Side-chain swaps in a nanobody modelled against a Streptomyces acyl carrier protein

The target was an acyl carrier protein, or possibly one domain of it, from an unclassified Streptomyces. The site was an acidic stretch of helix and the loops around it, and the binder was a nanobody of 126 residues. All structures and binding outcomes described here were predicted by computer, and none was measured.

Target sequence: MSEPAVSVIDGVLEEVATSFGLASVSIDDSFVDLRVNSVAVLRLMAALEKRFDIPLDLVDLFQAQAVDDLVELVTSSLDQRNGE

Starting nanobody: QVQLQESGGGLVQAGGSLTLSCAVSGLTSSIRRLGWFRQAPGKEREFVAAINWSIGTTYYTDSVKGRFTISRDNAKNTVFLQMNSLKPEDTAVYYCAAAKKSILLRYWGPDSVDYWGQGTQVTVSS

Structure prediction before any mutation:
């Protein structure tokens, strides 16, 4: 059970770094300034949906304040897919 | 700092409903997670439900899924726990809880809580 959570964290950090052209990203990093770049947010959403095979809501990404909120969105969507 | 004040507890018959409220005051911009824990006499404080303050995702312990709903009112900095289909085993002191840092809701436990309320008693009679 904890193994999927670690994989989700690492995957989200990687996709954020890639989508925004950053060398590294921490789970506690602010997303407020990043989410101003709507093209990068759209790219991130598509990357996360593809990587985790989940649906996401763009409104939720624009409401995220830190990278950990993105991990929570992905985790919540995975839980719903798996019936949790 | 941050202060949490619960209300809405009381005595109710099995099958009944209650709504708990938690007013959040102080340096509220530091809060990332809010939720509810409960403690029955002689037991450890256990997780009940939580909400991500910014994006509204929720998580519930298995024994309350389908019966309890956590929600928030952004304008009033208030978190609610709607408790339906109450059972005698739901009898406990219910504590509002808040955390400053990210932890996934599914891993939330008492050790990850930064602020506790004073608690409100819920008693469900059979």
């Amino acid at each position: 059970m904890s193994e999927p959570a670690v994989s989700v964290i690492d995957g989200v950090l990687e996709e954020v770094a890639t989508s925004f052209g950053l060398a590294s990203v921490s789970i506690d990093d602010s997303f407020v300034d990043l989410r101003v770049n709507s093209v990068a947010v759209l790219r991130l959403m598509a990357a996360l949906e593809k990587r985790f095979d989940i649906p996401l809501d763009l409104v939720d990404l624009f409401q995220a304040q830190a990278v950990d909120d993105l991990v929570e969105l992905v985790t919540s969507s995975l839980d719903q897919r798996n019936g949790e | 700092q941050v202060q949490l004040q619960e209300s809405g507890g009381g005595l109710v018959q099995a099958g009944g409903s209650l709504t708990l409220s938690c007013a959040v005051s102080g340096l509220t911009s530091s809060i990332r997670r809010l939720g509810w824990f409960r403690q029955a006499p002689g037991k450890e404080r256990e997780f009940v439900a939580a909400i991500n303050w910014s994006i509204g995702t929720t998580y519930y312990t298995d024994s309350v899924k389908g019966r309890f709903t956590i929600s928030r009112d952004n304008a009033k900095n208030t978190v609610f726990l709607q408790m339906n289909s109450l059972k005698p085993e739901d009898t406990a002191v219910y504590y509002c809880a808040a955390a400053k840092k990210s932890i996934l809701l599914r891993y939330w436990g008492p050790d990850s809580v930064d602020y506790w309320g004073q608690g409100t008693q819920v008693t469900v009679s059979s």

Residues are numbered sequentially along each chain, without an antibody numbering scheme. In the starting model, the nanobody's three binding loops (CDR1, CDR2 and CDR3) converged on the target's Asp68, Asp69 and Glu72. Every swap was made in the binder, and each design was compared with the parent sequence, the best found up to that point. Swaps were carried forward only when predicted binding improved.

The first design changed Asn52 to Phe in CDR2, where the asparagine had hydrogen bonded to the target's Asp69 and Glu72. With this swap, predicted binding weakened. The model could not place the binder reliably, probably because a bulky ring with no hydrogen bond donor is a poor partner for carboxylates.

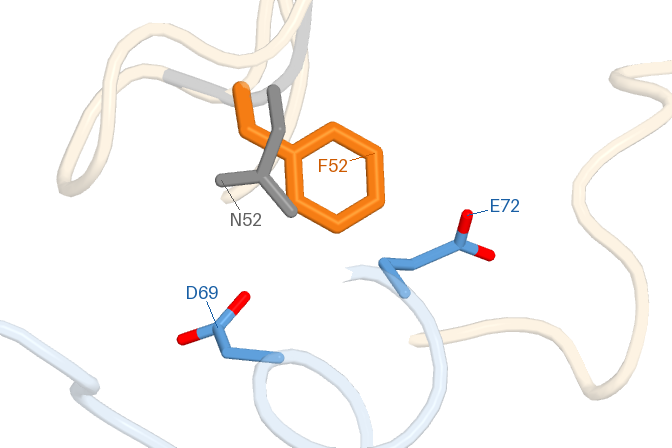
Asn52 to Phe beside the target's Asp69 and Glu72, with the old side chain in gray, the new one in orange and target residues in blue. In every panel, a dashed line is a polar contact in that particular model; the text follows the consensus of the predictions, so the two can differ.

The next design combined Arg32 to Ser with Ile103 to Arg. Arg32, in CDR1, had formed salt bridges with the target's Asp68 and Asp69, while Ile103, in CDR3, only grazed Glu72. The pair left the nanobody a weaker predicted binder, with no dependable pose. Losing the salt bridges was a plausible cause, although the swaps were not separated.

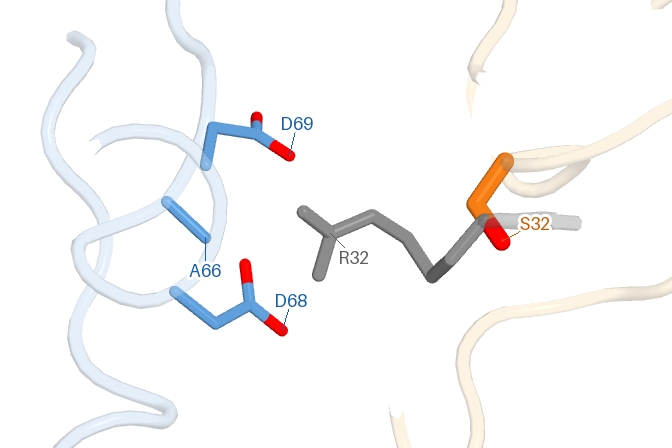
Arg32 to Ser, with the target's Ala66, Asp68 and Asp69.

Ser54, which rested against the target's Gln65 and hydrogen bonded to Asp69, was then changed to Gln. The binder bearing this swap was predicted to perform like the parent sequence. Glutamine kept the Gln65 contact but not the hydrogen bond, and the binder's Ile55 lost touch with the target's Ala64, apparently at little cost.

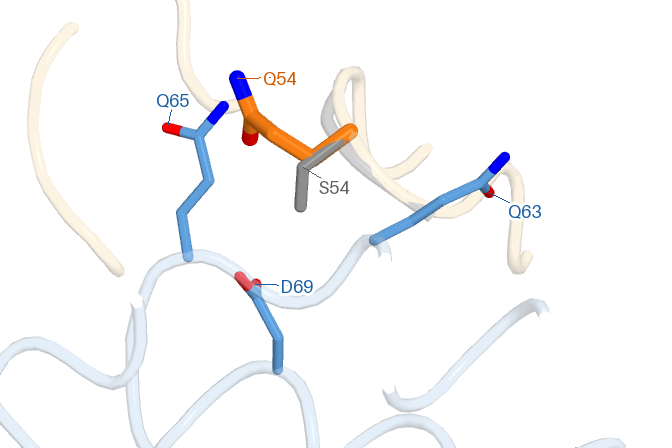
Ser54 to Gln, with the target's Gln63, Gln65 and Asp69.

Another design changed the same serine to Ala. Applied to the parent sequence, this swap yielded an equivalent binder in the prediction. Alanine also lay against the target's Gln65 without bonding to Asp69, suggesting that the serine hydroxyl was dispensable. Ser54 remained for the time being.

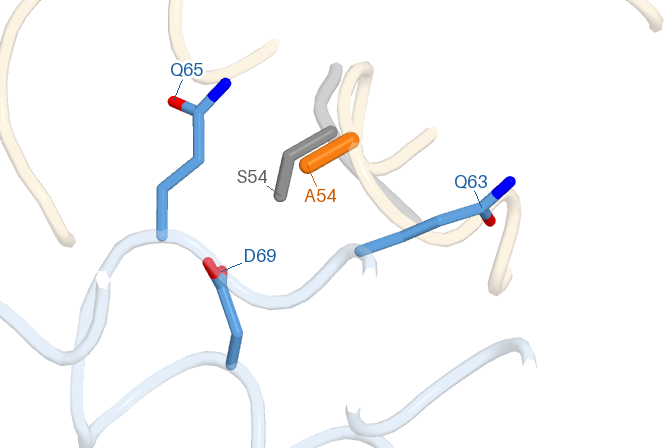
Ser54 to Ala, with the target's Gln63, Gln65 and Asp69.

In CDR3, Leu105 was changed to Phe. The leucine had leaned on the target's Glu72 and made a backbone hydrogen bond to it. With phenylalanine, predicted binding improved, and the swap was kept. The pose shifted, and the ring settled against the target's Pro4, Val71 and Glu72. The binder's Thr57 gained a hydrogen bond to Glu72, while its Arg33 lost a salt bridge to Asp69 and its Ser102 released Asp68. Covering the nonpolar proline and valine probably outweighed these losses.

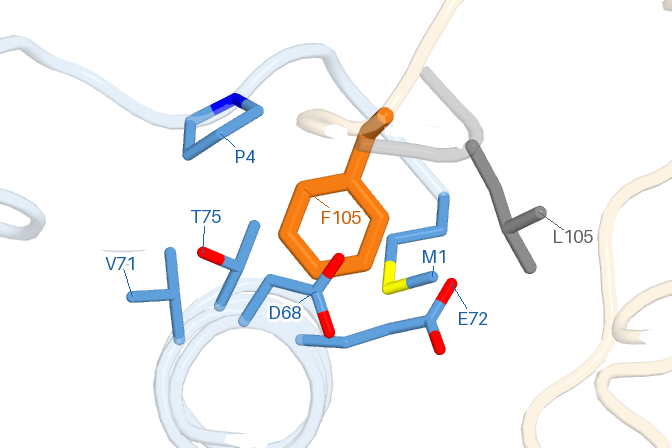
Leu105 to Phe, with the target's Met1, Pro4, Asp68, Val71, Glu72 and Thr75.

Asn52 to Asp was next paired with Ile103 to Leu. Asn52 still bonded to the target's Asp69 and Glu72, and Ile103 just brushed Ile27 and Asp68. These swaps left the nanobody a far weaker predicted binder, and its placement became uncertain. Repulsion between the new aspartate and the target's carboxylates was the likeliest reason, though the leucine may have contributed.

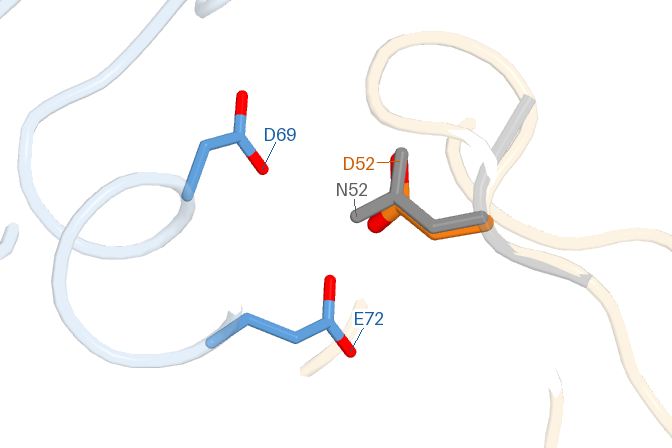
Asn52 to Asp, with the variant laid onto the earlier pose beside the target's Asp69 and Glu72.

Ile55 to Leu was combined with Tyr107 to Trp. Ile55 had nestled among the target's Gln63, Ala64, Asp69, Glu72 and Leu73, whereas Tyr107 scarcely reached Glu3. The binder bearing both was predicted to underperform the parent sequence. Leucine lost Ala64 and Glu72, and tryptophan found no stable partner, although the binder's Arg33 gained salt bridges to Asp68 and Asp69. Isoleucine's branching may have fitted this surface better, but neither swap was tested alone.

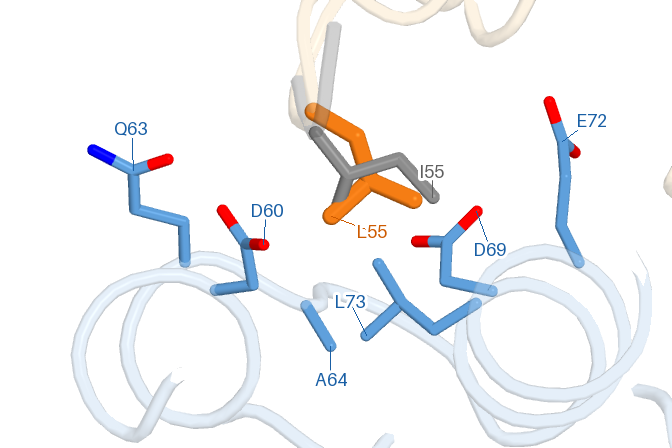
Ile55 to Leu, with the target's Asp60, Gln63, Ala64, Asp69, Glu72 and Leu73.

The following design carried Thr58 to Gly and Ser102 to Ala. Thr58 had no lasting contact with the target, and Ser102 only skimmed Asp68. Together the swaps yielded a far looser predicted binder, without a reliable pose. Such sparse contacts did not explain the result, although glycine may have destabilized the backbone next to CDR2.

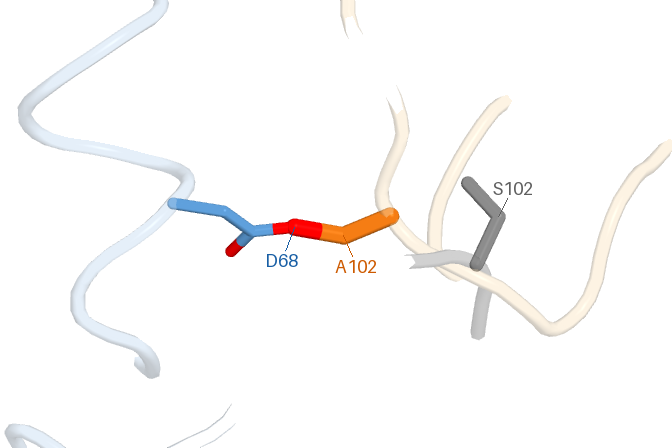
Ser102 to Ala, with the target's Asp68.

Ser102 to Asn was then tried with Arg106 to Trp. The serine was marginal to the interface, and the arginine by then had no consistent target partner. With both swaps, predicted binding improved, and both were retained. Asn102 hydrogen bonded to the target's Asp69 and Glu72, while Trp106 lay across Ser2, Glu3 and Pro4. An amide donor facing the acids and a broad ring covering the N-terminus could each have helped, and the credit could not be divided.

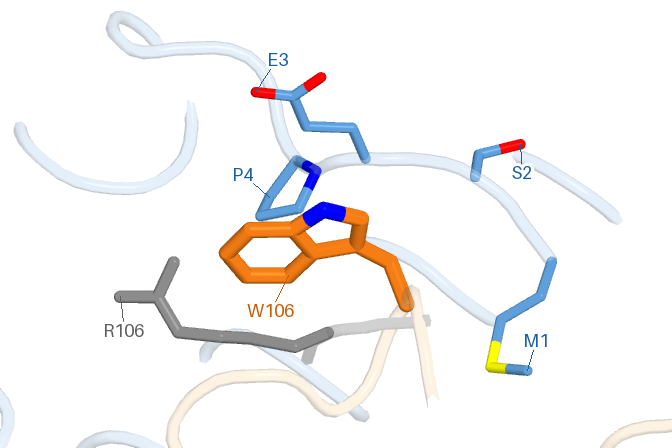
Arg106 to Trp, with the old binder laid onto the new pose beside the target's Met1, Ser2, Glu3 and Pro4.

Tyr59, which now contacted the target's Met1 and hydrogen bonded to Glu72, was changed to Gly. This left the nanobody a weaker predicted binder. Glycine made no lasting contact, and the binder's Asn52, Ile55 and Asn102 each lost an interaction with Glu72. New contacts from the binder's Arg33 and Leu104 did not compensate, suggesting that the tyrosine helped organize the interface around the glutamate.

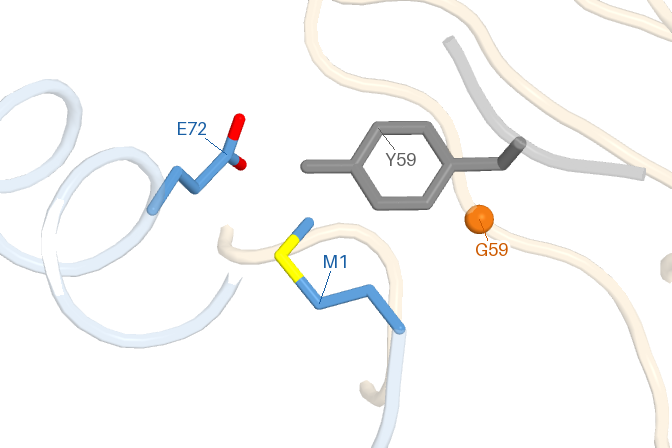
Tyr59 to Gly, with the target's Met1 and Glu72.

One design combined Arg32 to Tyr, Asn52 to Tyr and Ser54 to Thr. All the original residues had bonded to the target's Asp69, with Arg32 also engaging Asp68, Asn52 Glu72 and Ser54 Gln65. The binder bearing these swaps fell far short of the parent sequence in the prediction, and no trustworthy pose emerged. Disturbing so much of the polar network was the probable cause, but no single swap could be blamed.

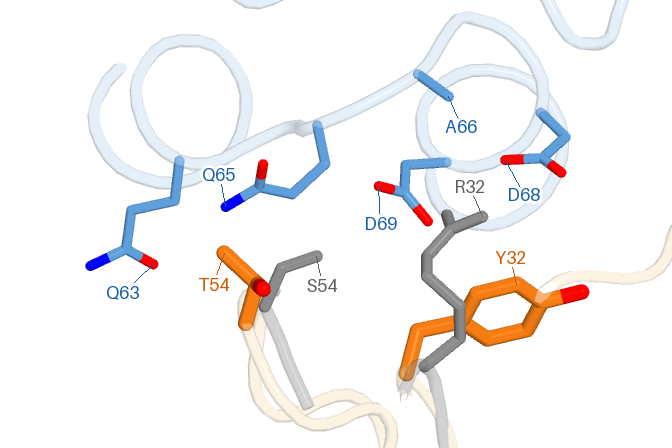
Ser54 to Thr and Arg32 to Tyr, with the variant laid onto the earlier pose beside the target's Gln63, Gln65, Ala66, Asp68 and Asp69.

Arg32 to Tyr was then made alone, replacing the salt bridge partner of the target's Asp68 and Asp69. It yielded a far looser predicted binder. Tyrosine merely rested on Asp69, and the binder's Asn102 lost its hydrogen bond to Glu72. A neutral ring apparently could not replace a positive charge at these aspartates.

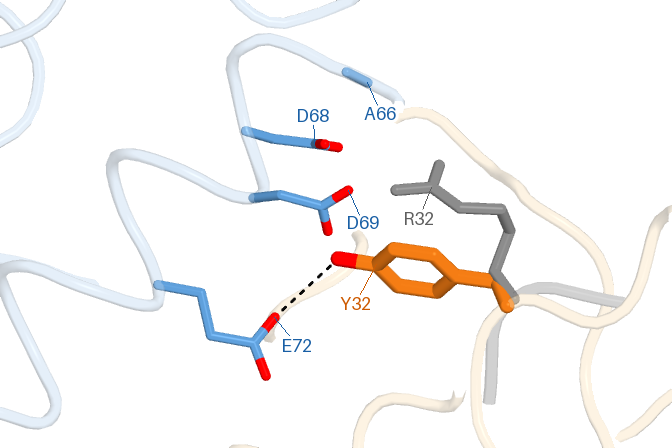
Arg32 to Tyr, with the target's Ala66, Asp68, Asp69 and Glu72.

Ser54 to Ala returned alongside Thr57 to Ile and Leu104 to Lys. Ser54 had touched the target's Gln65 and Asp69, Thr57 had hydrogen bonded to Glu72, and Leu104 had no regular contact. With these swaps, predicted binding improved, and all were carried forward. Ala54 kept Gln65, Ile57 lay against Glu72, Leu73 and Ser76, and Lys104 found no steady partner. Since the alanine had been neutral earlier, nonpolar packing by isoleucine or the lysine's general attraction to an acidic target seemed likelier explanations, though neither was isolated.

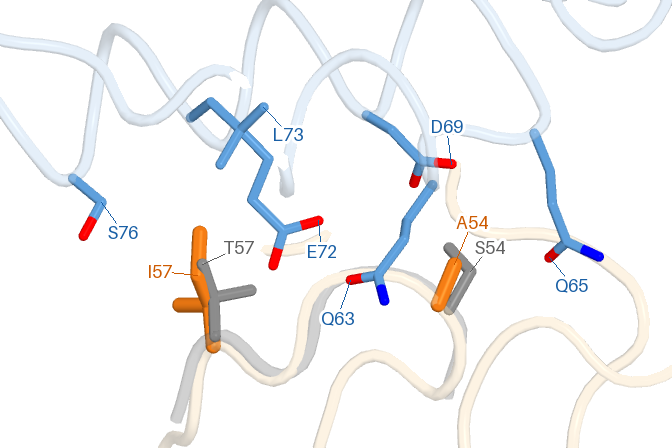
Thr57 to Ile and Ser54 to Ala, with the target's Gln63, Gln65, Asp69, Glu72, Leu73 and Ser76.

Phe105, seated on the target's Pro4, Val71, Glu72 and Thr75, was next changed to Tyr. The swap left the nanobody a weaker predicted binder. Tyrosine touched only Asp68 and Glu72, and the binder's Trp106 lost a contact with the target's Met1. The added hydroxyl was probably hard to accommodate on the largely nonpolar patch.

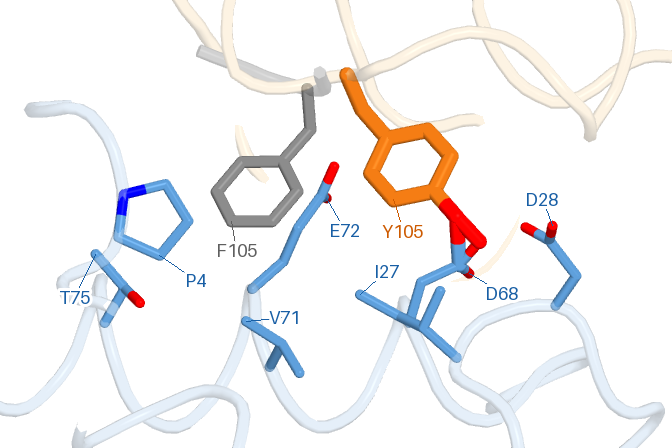
Phe105 to Tyr, with the target's Pro4, Ile27, Asp28, Asp68, Val71, Glu72 and Thr75.

Trp108, a CDR3 residue with no persistent target contact, was changed to Phe. The binder bearing this swap was predicted to outperform the parent sequence and took its place. Phenylalanine also stayed clear of the target, and the binder's Ile57 lost its contact with Ser76. The contacts did not account for the gain, which may have come from the shape of the loop.

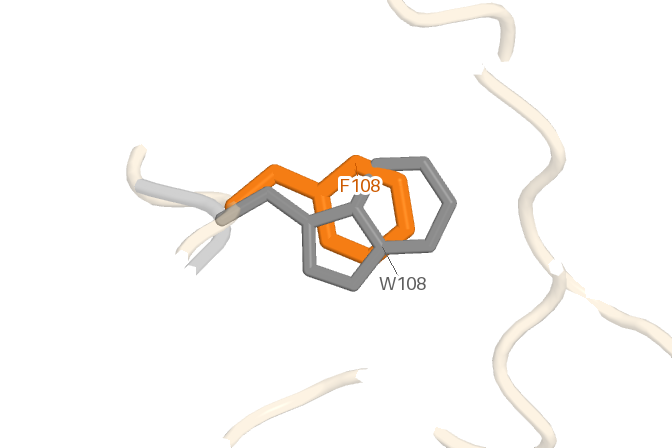
Trp108 to Phe, with no target residue close enough to be drawn.

Asn52 to Arg was then coupled with Phe105 to Trp. The asparagine had bonded to the target's Asp69 and Glu72, and the phenylalanine had covered Pro4, Val71, Glu72 and Thr75. The pair yielded a far looser predicted binder. Arg52 nevertheless formed salt bridges with both acids, Trp105 extended to Met1, and the binder's Lys101 and Ile57 gained contacts. However, its Ala54 lost Gln65, and its Ile55 lost Ala64 and Glu72. One or both larger side chains may have pushed CDR2 out of position.

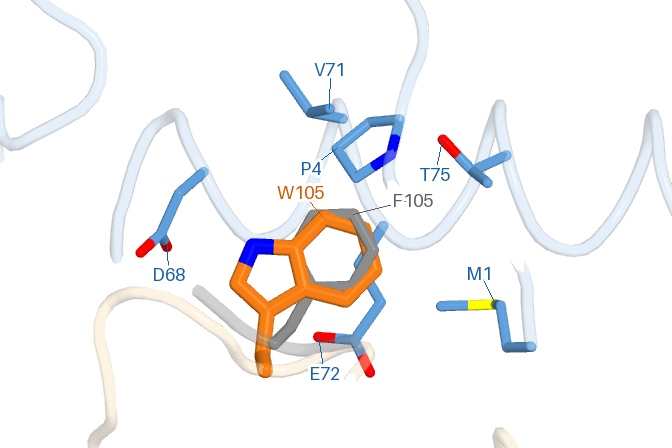
Phe105 to Trp, with the target's Met1, Pro4, Asp68, Val71, Glu72 and Thr75.

Tyr59 to Phe removed only the hydroxyl from a residue that touched the target's Met1 and hydrogen bonded to Glu72. With this swap, predicted binding weakened greatly. The ring kept both neighbors but lost the hydrogen bond. The binder's Asn52 and Ile55 no longer packed against Glu72, and its Asn102 released Asp69, although its Ile57 reached Met1 and Ser76. Taken with the glycine design, this pointed to the hydroxyl as an anchor.

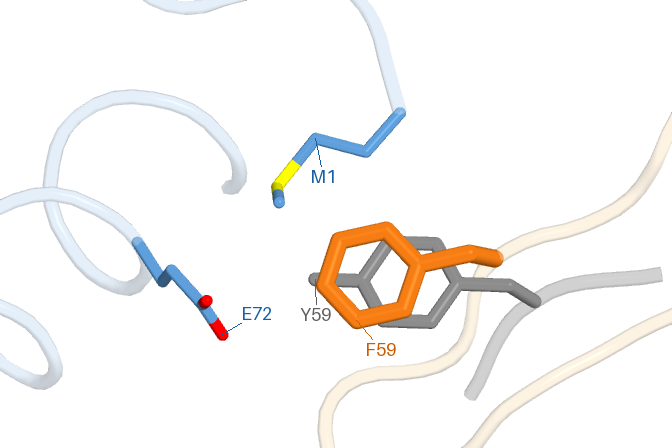
Tyr59 to Phe, with the target's Met1 and Glu72.

Arg32, still paired with the target's Asp68 and Asp69, was changed to Gly. This left the nanobody a far weaker predicted binder. Glycine made no stable contact, and the binder's Asn102 lost its hydrogen bonds. Its Lys101 took up salt bridges with both aspartates without rescuing the design, so the position and shape of the charged group probably mattered too.

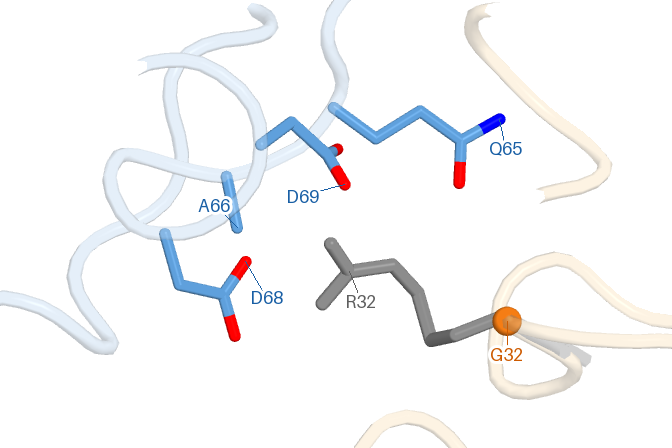
Arg32 to Gly, with the target's Gln65, Ala66, Asp68 and Asp69.

Phe105 to Tyr was revisited in the parent sequence containing Phe108, where the ring again covered the target's Pro4, Val71, Glu72 and Thr75. The binder bearing it was predicted to underperform by a wide margin. Tyrosine held no steady contact, and the binder's Asn102 lost its bond to Asp69, while its Ile57 regained Ser76. Again the patch seemed to disfavor the hydroxyl.

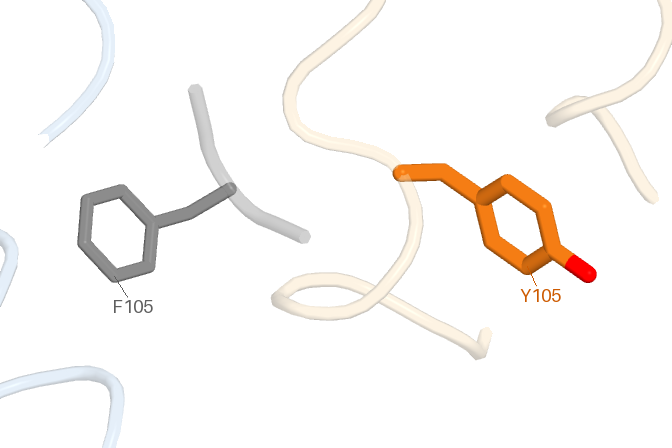
Phe105 to Tyr, with the old binder laid onto the new pose and no target residue close enough to be drawn.

The best design overall carried Ser54 to Ala, Thr57 to Ile, Ser102 to Asn, Leu104 to Lys, Leu105 to Phe, Arg106 to Trp and Trp108 to Phe. It was predicted to bind far better than the starting nanobody, and its interface was modelled with confidence.

Final sequence: QVQLQESGGGLVQAGGSLTLSCAVSGLTSSIRRLGWFRQAPGKEREFVAAINWAIGITYYTDSVKGRFTISRDNAKNTVFLQMNSLKPEDTAVYYCAAAKKNIKFWYFGPDSVDYWGQGTQVTVSS

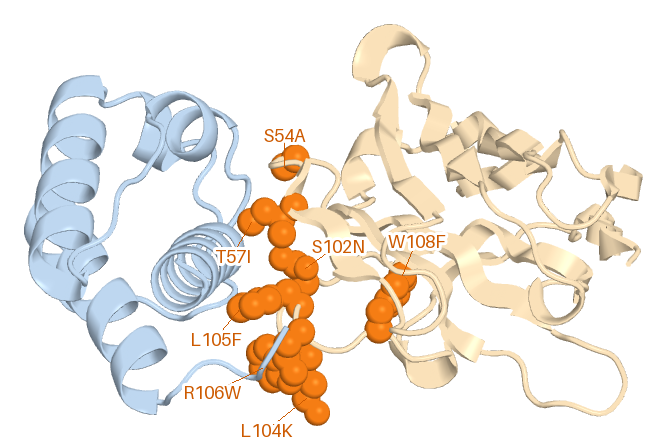
The final complex, with the target in pale blue, the binder in pale orange and side chains that differ from the start as orange spheres.

The predictions favored a binder that met the target's acidic helix with well-placed polar groups: Arg32 for Asp68 and Asp69, the amides of Asn52 and Asn102 for Asp69 and Glu72, and the Tyr59 hydroxyl for Glu72. Around this core they favored nonpolar packing, with Phe105 on the target's Pro4 and Val71, Ile55 and Ile57 against its Leu73, and Trp106 along its N-terminus. Support for the binder's positions 55, 57, 102 and 106 came only from combined swaps. Position 54 tolerated serine, alanine or glutamine, and phenylalanine was preferred to tryptophan at 108, away from the target. The predictions argued against removing the charge at 32, placing a bulky or acidic residue at 52, losing the hydroxyl at 59 or adding one at 105, and extra salt bridges did not make up for a disturbed fit.